# Side-chain changes in a minibinder against ribosome-binding factor A

The target was ribosome-binding factor A from Gammaproteobacteria, a protein that helps the small ribosomal subunit mature. The site spanned helices, strands and adjoining loops.

Target sequence: MREFKRTDRVADQLQQELAVLIQREIKDPRLGMVTVSSVKVSRDLGYADIYITLLGENDAARIDENLKVLRHARGFLRSQIANRIKLRHVPELRFHYDESVVRGQRLSSLIDEAVADDRRRHEDDDEDEVR

Starting binder, 82 residues: QSLEEMLEEIANAGKAKKLMREILKDFLKKLREQAKKGPKYPVDKKEILVFLRNQLYLEKERFPEEDFDDINAAFKRFIRQQ

Folding the sequences together gives this model.
């Protein structure tokens, strides 16, 4: 019971620090708009599973490219975490794509077909509303 | 509850309302531009809220700790409701 609250606090701290570190410290132009959607930490703090999304990108090759950049940066990220958070042991970082986004995009595609006709009309009307 | 209504409540959750409103406005403008270019835009309100919360972390130093906590709690509440 108390262990769950401790791991939740560590996961929350990791999520906040990783969001900042990825955006500010990884200067790789191949990195897209990476969002840390959740962090799950093992009970012994041995590893942390980091789930990401890419805003506006759903291409499998781009997802793999971003994951490779993040995975190559693991040692650097762990070093920075050690300087920012007082942990007895910095967990090993494992990066994953948030698979729920892929499913949402399939539903979004169906909705977009119905809404895209509206959106095209509203986009044209919005520009022509001065008319 | 619409996304716009949730974001307005979030913008009003802390004292730095003008800064928060500017951040939200810029992000929504970027999302709209992405949608116009043909890629699928996120239709999941939860995903948009998670992304905006991530943006909040980048701006954390601009907020007093109490203000950040209030805004963060509002995001968490709405994300849970999705």
């Amino acid at each position: 019971m108390r262990e769950f609250k401790r791991t939740d606090r560590v996961a929350d701290q990791l999520q906040q620090e990783l969001a900042v570190l990825i955006q500010r410290e990884i200067k790789d132009p191949r990195l897209g708009m990476v969002t840390v959607s959740s962090v799950k930490v093992s009970r012994d703090l041995g590893y942390a599973d980091i789930y990401i999304t890419l805003l506006g990108e759903n291409d499998a090759a781009r997802i793999d490219e971003n994951l490779k950049v993040l995975r190559h940066a693991r040692g650097f990220l762990r070093s920075q975490i050690a300087n920012r958070i007082k942990l007895r042991h910095v967990p090993e970082l494992r990066f994953h794509y948030d698979e729920s986004v892929v499913r949402g995009q399939r539903l979004s595609s169906l909705i977009d077909e119905a809404v895209a006709d509206d959106r095209r009309r509203h986009e044209d009307d919005d520009e022509d509303e001065v008319r | 509850q619409s996304l716009e209504e949730m974001l307005e409540e979030i913008a009003n959750a802390g004292k730095a309302k003008k800064l928060m409103r500017e951040i939200l406005k810029d992000f929504l403008k970027k999302l709209r531009e992405q949608a116009k270019k043909g890629p699928k835009y996120p239709v999941d309100k939860k995903e948009i809220l998670v992304f905006l919360r991530n943006q909040l972390y980048l701006e954390k130093e601009r907020f007093p700790e109490e203000d950040f906590d209030d805004i963060n709690a509002a995001f968490k509440r709405f994300i849970r409701q999705q």

All structures and binding effects here were predicted, not measured.

At the start, the binder's third helix made most of the contacts, reaching from target Gln16 across Thr35 to Leu55. Each step changed the working design, meaning the best binder so far, and was compared with it. Only predicted improvements were carried forward.

## Step 1: Val50 to Glu, Lys60 to Leu

In binder helix 3, Val50 rested on target Ser37 and Lys60 hydrogen-bonded to target Gln16. With both changed, predicted affinity fell sharply. No reliable pose emerged. Burying a charge or losing the hydrogen bond could each have been costly.

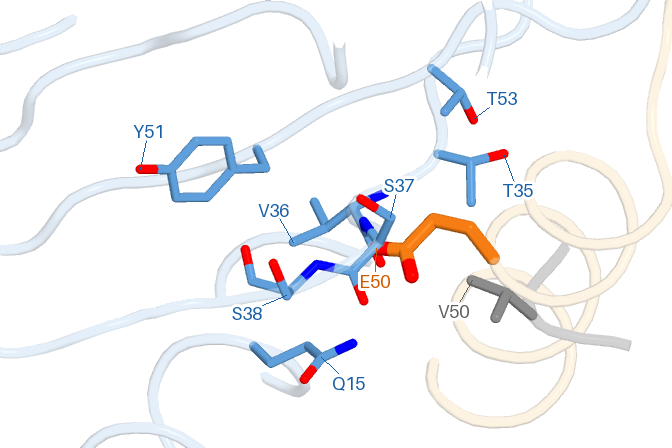
Val50 to Glu on the earlier pose near target Thr35 and Ser37, with the old side chain gray, the new orange and target residues blue. In every panel, a dashed line is a polar contact in that particular model; a bond that most other predictions lack is treated as absent in the text.

## Step 2: Tyr57 to Asn

Tyr57, also in helix 3, lay across target Gln15, Gln16 and Ala19. Once Asn was introduced, the modelled interaction weakened. The binder's placement became uncertain, but Asn was probably too small to cover that helical surface.

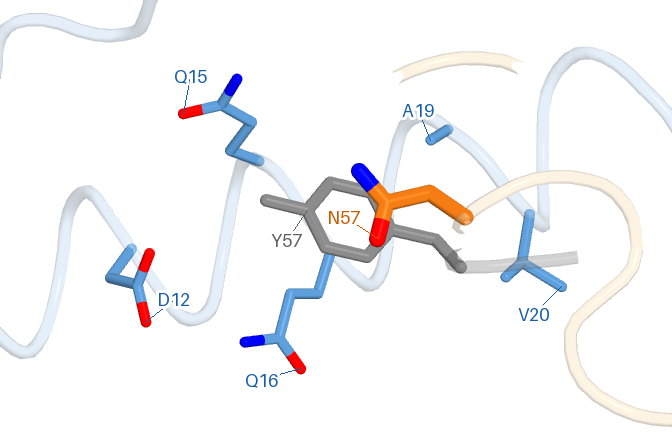
Tyr57 to Asn on the earlier pose, beside target Gln15, Gln16 and Ala19.

## Step 3: Phe68 to Lys

Phe68 in helix 4 only grazed target Gln16. With Lys there, predicted binding got worse. There was no dependable pose, and so faint a contact hardly explains the loss. The ring may have supported the binder's own fold.

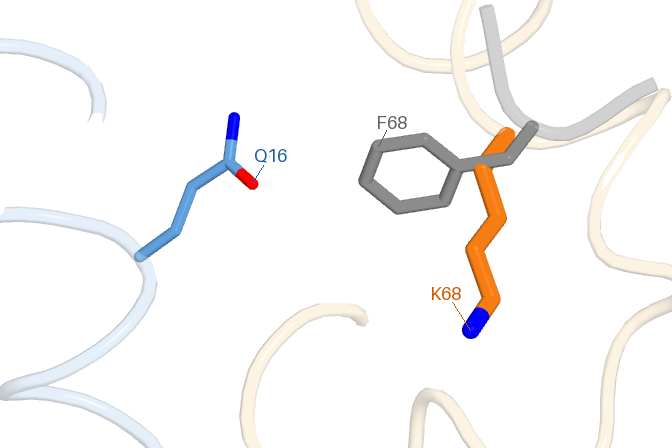
Phe68 to Lys on the earlier pose, near target Gln16.

## Step 4: Phe27 to Leu, Pro39 to Val

Phe27 in helix 2 had no lasting target contact, while loop residue Pro39 brushed target Gly56. The pair left the computed hold about as it was. Val39 settled against Gly56, Leu27 stayed off the target, and the salt bridge to target Asp12 passed from binder Arg53 to Lys76, perhaps an even trade.

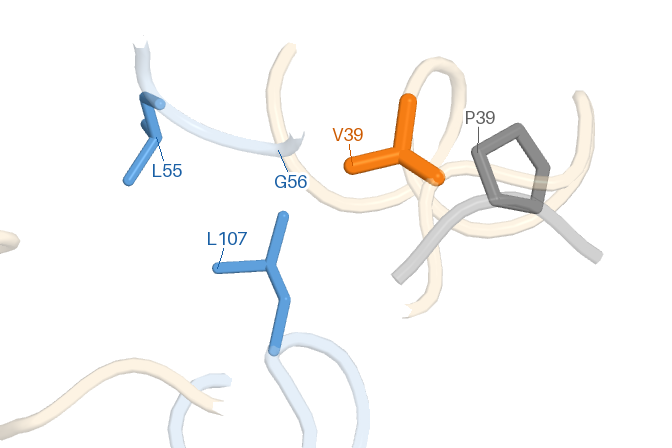
Pro39 to Val near target Leu55 and Gly56, with the old binder overlaid on the new pose.

## Step 5: Gln34 to His, Tyr57 to Leu

Gln34 in helix 2 had no consistent target partner, and Tyr57 covered target Gln15, Gln16 and Ala19. These changes were a predicted setback for binding. No trustworthy pose resulted. Taken with Asn57, this suggests the aromatic ring mattered, although His34 may have contributed.

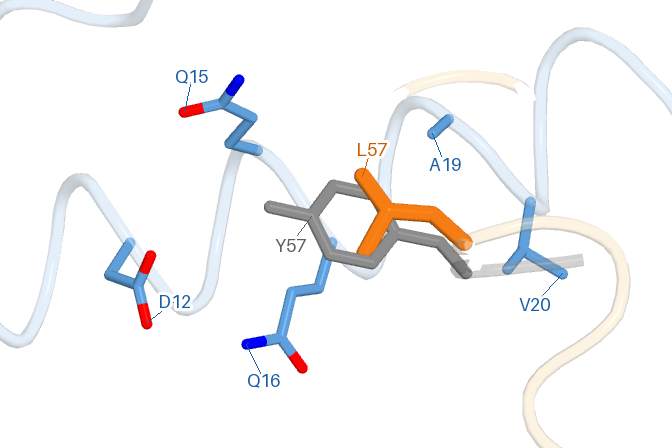
Tyr57 to Leu on the earlier pose, facing target Gln15, Gln16 and Ala19.

## Step 6: Phe51 to Gln

Phe51 in helix 3 sat against target Met33, Thr35 and Leu55. Predicted affinity dropped steeply with Gln. The binder could not be placed reliably, probably because a polar amide suited this largely hydrophobic patch poorly.

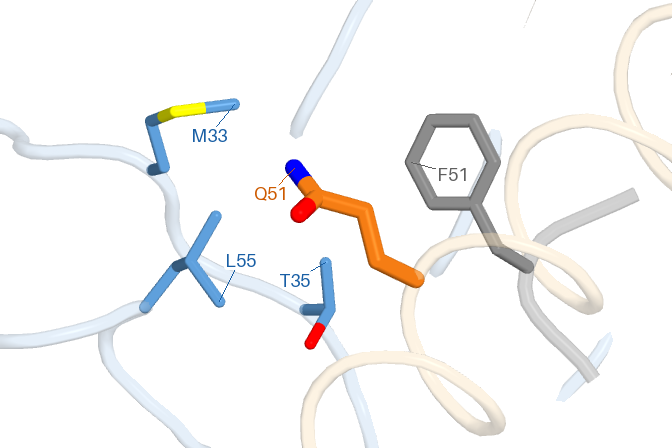
Phe51 to Gln, with target Met33, Thr35 and Leu55.

## Step 7: Val43 to Tyr, Phe51 to Val

Loop residue Val43 made no regular target contact, whereas Phe51 covered target Met33, Thr35 and Leu55. Once both were replaced, the modelled interaction persisted at about the same strength.

Val51 kept only Thr35. Tyr43 reached target Leu55 and Leu107 and hydrogen-bonded to the target backbone at Gly56 and, through its own backbone, at Gln105. Binder Leu28, Leu31 and Asp44 also gained contacts. These additions may have offset the missing ring.

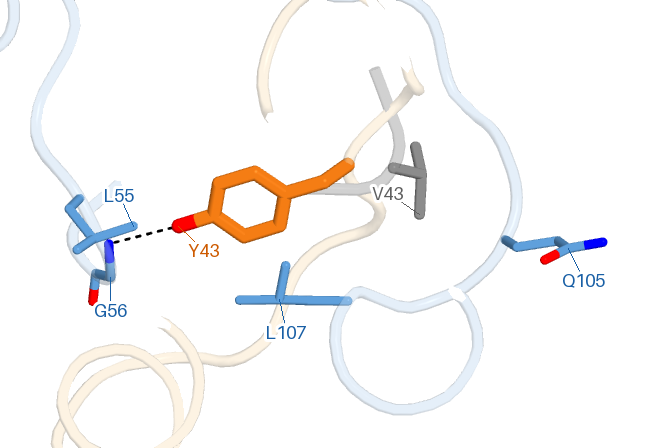
Val43 to Tyr among target Leu55, Gly56, Gln105 and Leu107, with the old binder overlaid on the new pose.

## Step 8: Val43 to Ile, Asp44 to Pro

Neither of these loop residues had a steady partner on the target. When it came to this pair, predicted binding got much better, and the variant became the working design.

The pose shifted, with Ile43 against target Leu55 and Pro44 against target Val102. Binder Gln34 met Leu55 and hydrogen-bonded to its backbone, and binder Lys46 reached target Val101, although binder Arg53 lost its salt bridge. Added nonpolar surface and a loop stiffened by proline are both plausible causes, and neither change was tested alone.

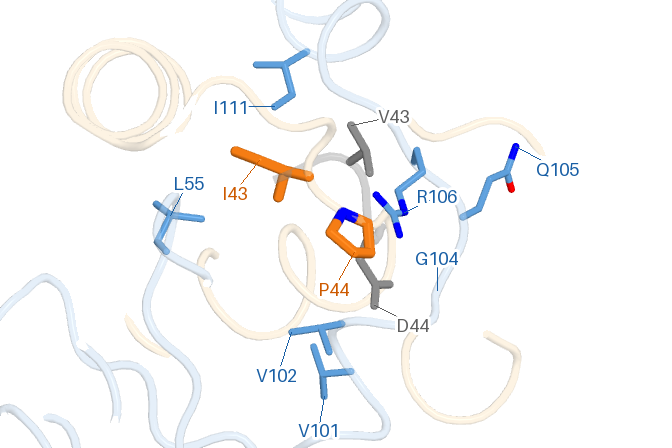
Val43 to Ile and Asp44 to Pro near target Leu55 and Val102, with the old binder overlaid on the new pose.

## Step 9: Glu8 to Gln, Glu47 to Tyr

Glu8 in helix 1 formed a salt bridge with target Arg121, and Glu47 in helix 3 touched target Leu55 and Val101. The changes left the predicted hold far looser. Gln8 lost the bridge, while Tyr47 turned to target Ser37, Asp98 and Ser100, hydrogen-bonding to the latter two. Binder Lys46, Val50 and Arg53 lost contacts too, so the new bonds apparently did not repay the disruption.

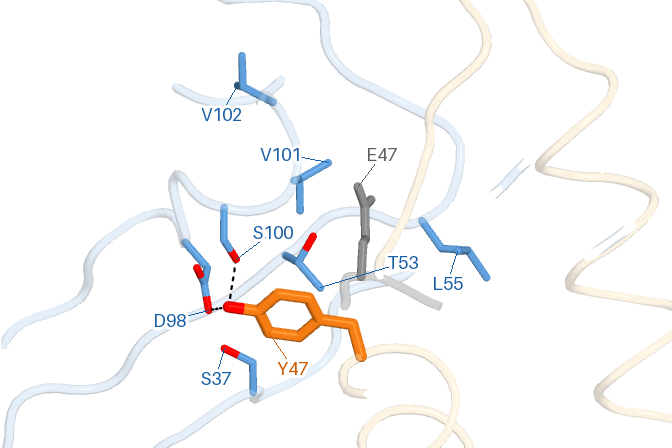
Glu47 to Tyr, with target Ser37, Leu55, Asp98 and Ser100.

## Step 10: Ile43 to Trp, Pro44 to Leu

Ile43 leaned on target Leu55 and Pro44 on target Val102. Replacing them was a large setback for computed binding. Trp43 still met target Leu55 and Gly56, and Leu44 met target Val101 and Ile111, so contacts alone do not explain it. The loop may have lost its favored shape.

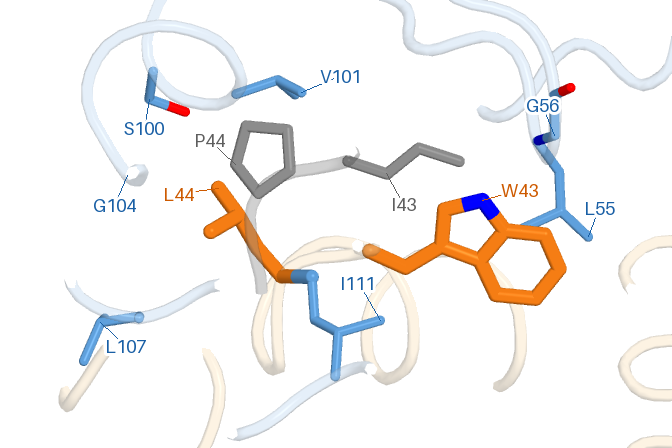
Ile43 to Trp and Pro44 to Leu, near target Leu55, Gly56, Val101 and Ile111.

## Step 11: Lys30 to Gln, Leu58 to Trp

Lys30 in helix 2 touched target Met33. Leu58 in helix 3 nestled among target Val20, Gln23 and Arg24, its backbone hydrogen-bonded to that arginine. Predicted affinity was greatly diminished by the pair. No convincing pose remained. Trp may have been too bulky, though Gln30 could share the blame.

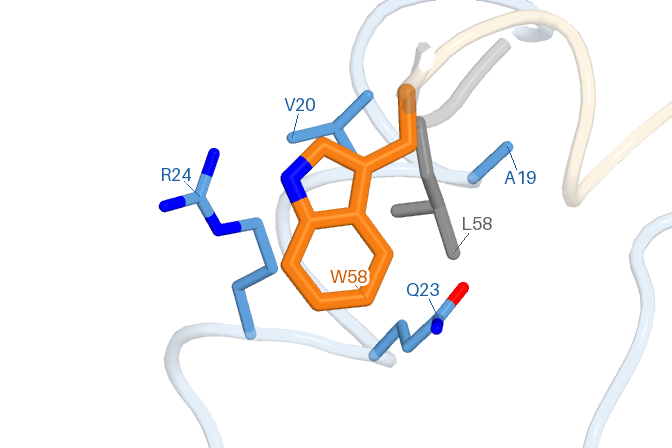
Leu58 to Trp, with target Val20, Gln23 and Arg24.

## Step 12: Lys25 to Arg, Lys45 to Asp

Lys25 in helix 2 skimmed target Asp118 and His122, and Lys45 in helix 3 skimmed target Gln105. Once they were changed, the predicted interaction persisted essentially unaltered. Arg25 had no stable contact, and Asp45 only brushed target Arg106 and Ser108. Both positions seemed peripheral, and contacts lost at binder Gln34, Asn54 and Lys60 carried no evident cost.

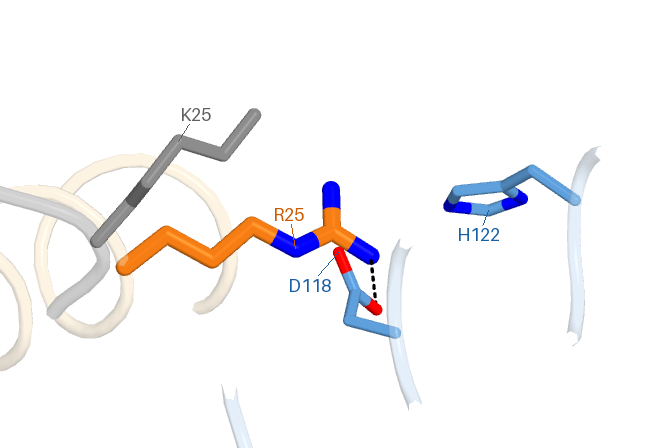
Lys25 to Arg, near target Asp118 and His122.

## Step 13: Glu47 to Gln, Phe51 to Lys

Glu47 contacted target Leu55 and Val101, and Phe51 target Met33 and Leu55. Here, modelled binding got much worse. The pose was unresolved. A charge facing the hydrophobic patch is a likely cause, in line with Gln51, but this step did not isolate it.

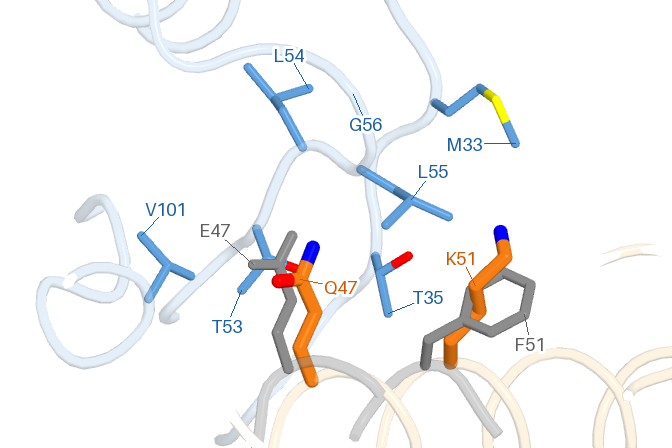
Glu47 to Gln and Phe51 to Lys, with target Met33, Leu55 and Val101.

## Step 14: Gly38 to Asn

Loop residue Gly38 made only glancing contact with target Gly56. Asn left the predicted hold tighter and joined the working design. It hydrogen-bonded to the Gly56 backbone, and in the shifted pose binder Ile43 also reached Gly56. A short amide probably suited the exposed backbone of this target loop.

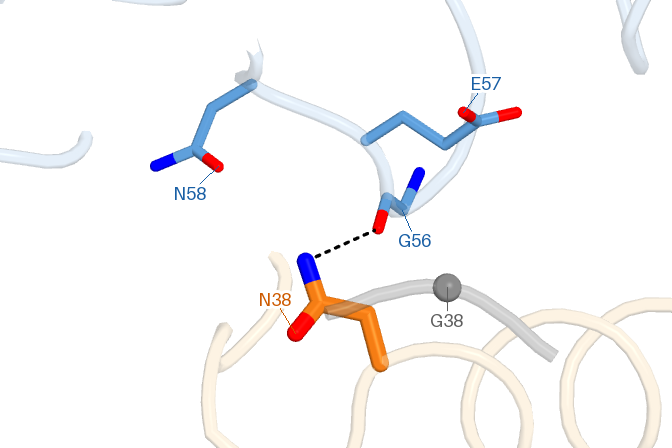
Gly38 to Asn beside target Gly56, Glu57 and Asn58, with the old binder overlaid on the new pose.

## Step 15: Glu47 to His, Lys76 to Arg

Glu47 touched target Leu55 and Val101 and now hydrogen-bonded to the target's Gly56 backbone. Lys76 in helix 4 formed a salt bridge with target Asp12. The changes were a setback for predicted binding.

The pose moved, His47 hydrogen-bonded to target Asp98 and Ser100, and Arg76 made no bridge. Binder Ile43 left Leu55 and Gly56. These losses apparently outweighed new contacts from helix 1.

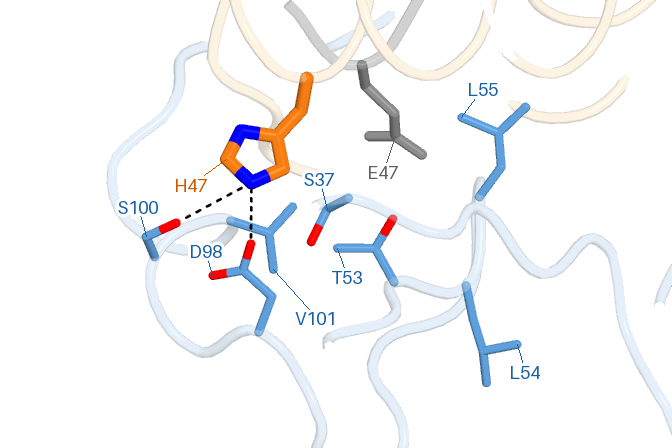
Glu47 to His, with target Leu55, Asp98 and Ser100.

## Step 16: Phe27 to Gly, Leu31 to Val

In helix 2, Phe27 had no persistent target contact and Leu31 rested on target Leu55. Predicted affinity improved, and both changes entered the working design. Val31 kept Leu55, Gly27 stayed off the target, and binder Lys30 gained contact with target Met33 as the pose shifted. Smaller side chains may have let the helix settle differently, though the contacts explain little.

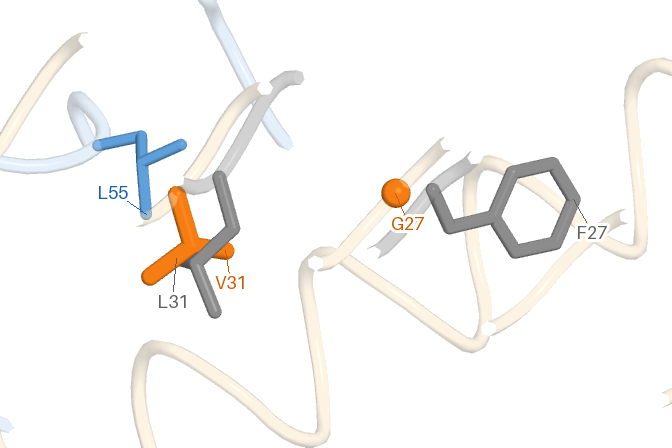
Phe27 to Gly and Leu31 to Val, with target Leu55.

## Step 17: Gln34 to Lys, Glu47 to Gln

Gln34 lay against target Met33 and Leu55, and Glu47 against Leu55. They hydrogen-bonded to the target backbone at Leu55 and Gly56, respectively. Once both changes were in, the computed interaction remained about the same.

Lys34 kept the packing without the bond. Gln47 touched target Thr53 and Val101 and bonded to the target's Leu54 backbone, while binder Tyr41 bonded to target Gln105. New hydrogen bonds plausibly stood in for the old.

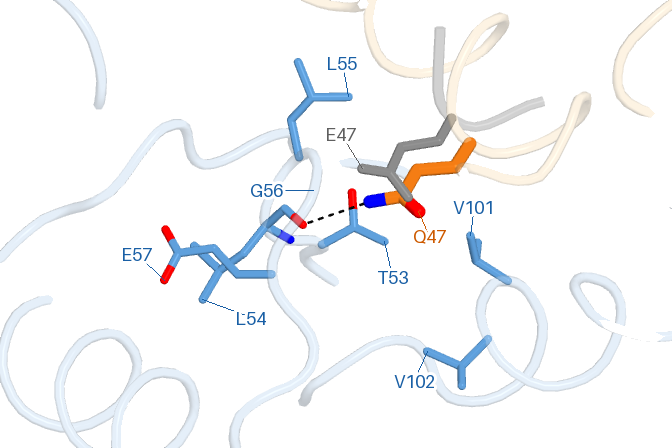
Glu47 to Gln, with target Thr53, Leu54, Gly56 and Val101.

## Step 18: Tyr41 to Phe, Glu47 to Ile

Loop residue Tyr41 covered target Gly56, Glu57, Asn58 and Val102, while Glu47 engaged target Leu55 and the Gly56 backbone. For this pair, predicted binding got worse. Phe41 merely grazed Asn58, and Ile47 touched only target Val101. Either lost polar group might have helped position the binder against this loop.

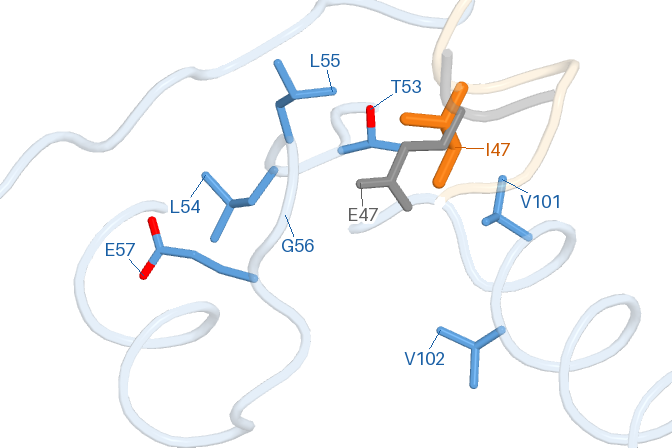
Glu47 to Ile, with target Leu55, Gly56 and Val101.

## Step 19: Glu47 to Leu, Val50 to Ile

Glu47 met target Leu55 and the Gly56 backbone, and Val50 sat on target Thr35 and Ser37. The changes left the modelled hold looser. Ile50 kept both partners, and Leu47 touched target Thr53 and Leu55 without a hydrogen bond. Binder Val31 and Tyr41 also lost contacts with the target loop, suggesting a poorer fit there.

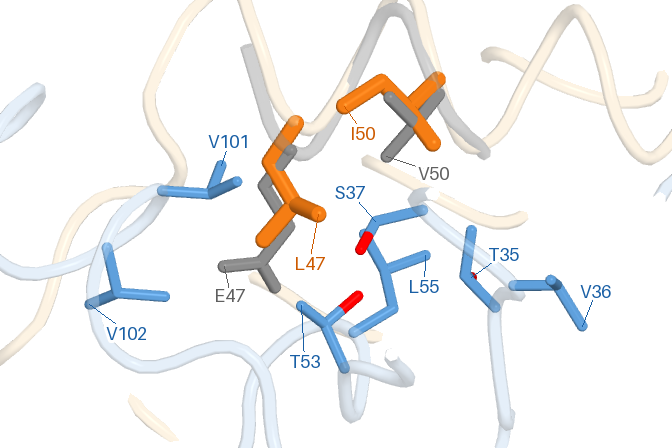
Glu47 to Leu and Val50 to Ile, with target Thr35, Ser37, Thr53 and Leu55.

## The final design

The best design came from step 16 and was predicted to bind far better than the start. It carried Phe27 to Gly, Leu31 to Val, Gly38 to Asn, Val43 to Ile and Asp44 to Pro.

Final sequence: QSLEEMLEEIANAGKAKKLMREILKDGLKKVREQAKKNPKYPIPKKEILVFLRNQLYLEKERFPEEDFDDINAAFKRFIRQQ

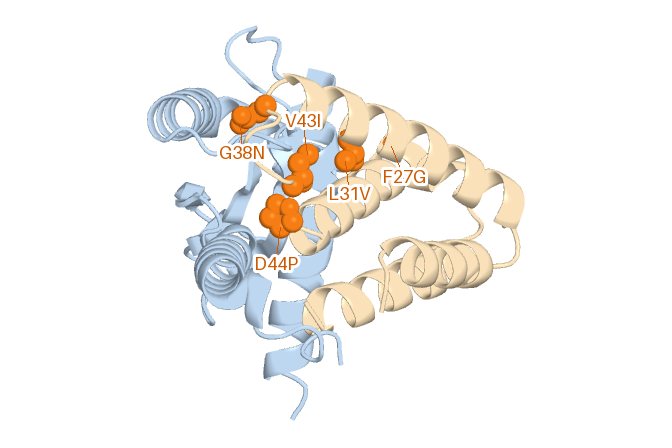
The final complex, with the target pale blue, the binder pale orange and side chains that differ from the start as orange spheres.

## What this target wants from a binder

The predictions favored hydrophobic and aromatic side chains along binder helix 3: Phe51 on target Met33 and Leu55, and Tyr57 across target Gln15, Gln16 and Ala19. Paired changes gave weaker support for a compact nonpolar residue at binder position 50, over target Thr35 and Ser37, and for Leu58 beside target Val20. Binder Phe68 was worth keeping too.

Around target Leu55 and Gly56, they favored moderately sized nonpolar residues, binder Val31 and Ile43 with neighboring Pro44, plus partners for the target backbone at binder positions 38 and 47. Asn suited position 38. Glu suited 47, where Gln was tolerated in one pairing.

The predictions argued against polar or charged residues at binder position 51 and against removing the ring at 57. Variants with Trp at 43 or 58, Glu at 50, or Tyr, His, Ile or Leu at 47 also fared worse, though each carried a second change that may have shared responsibility.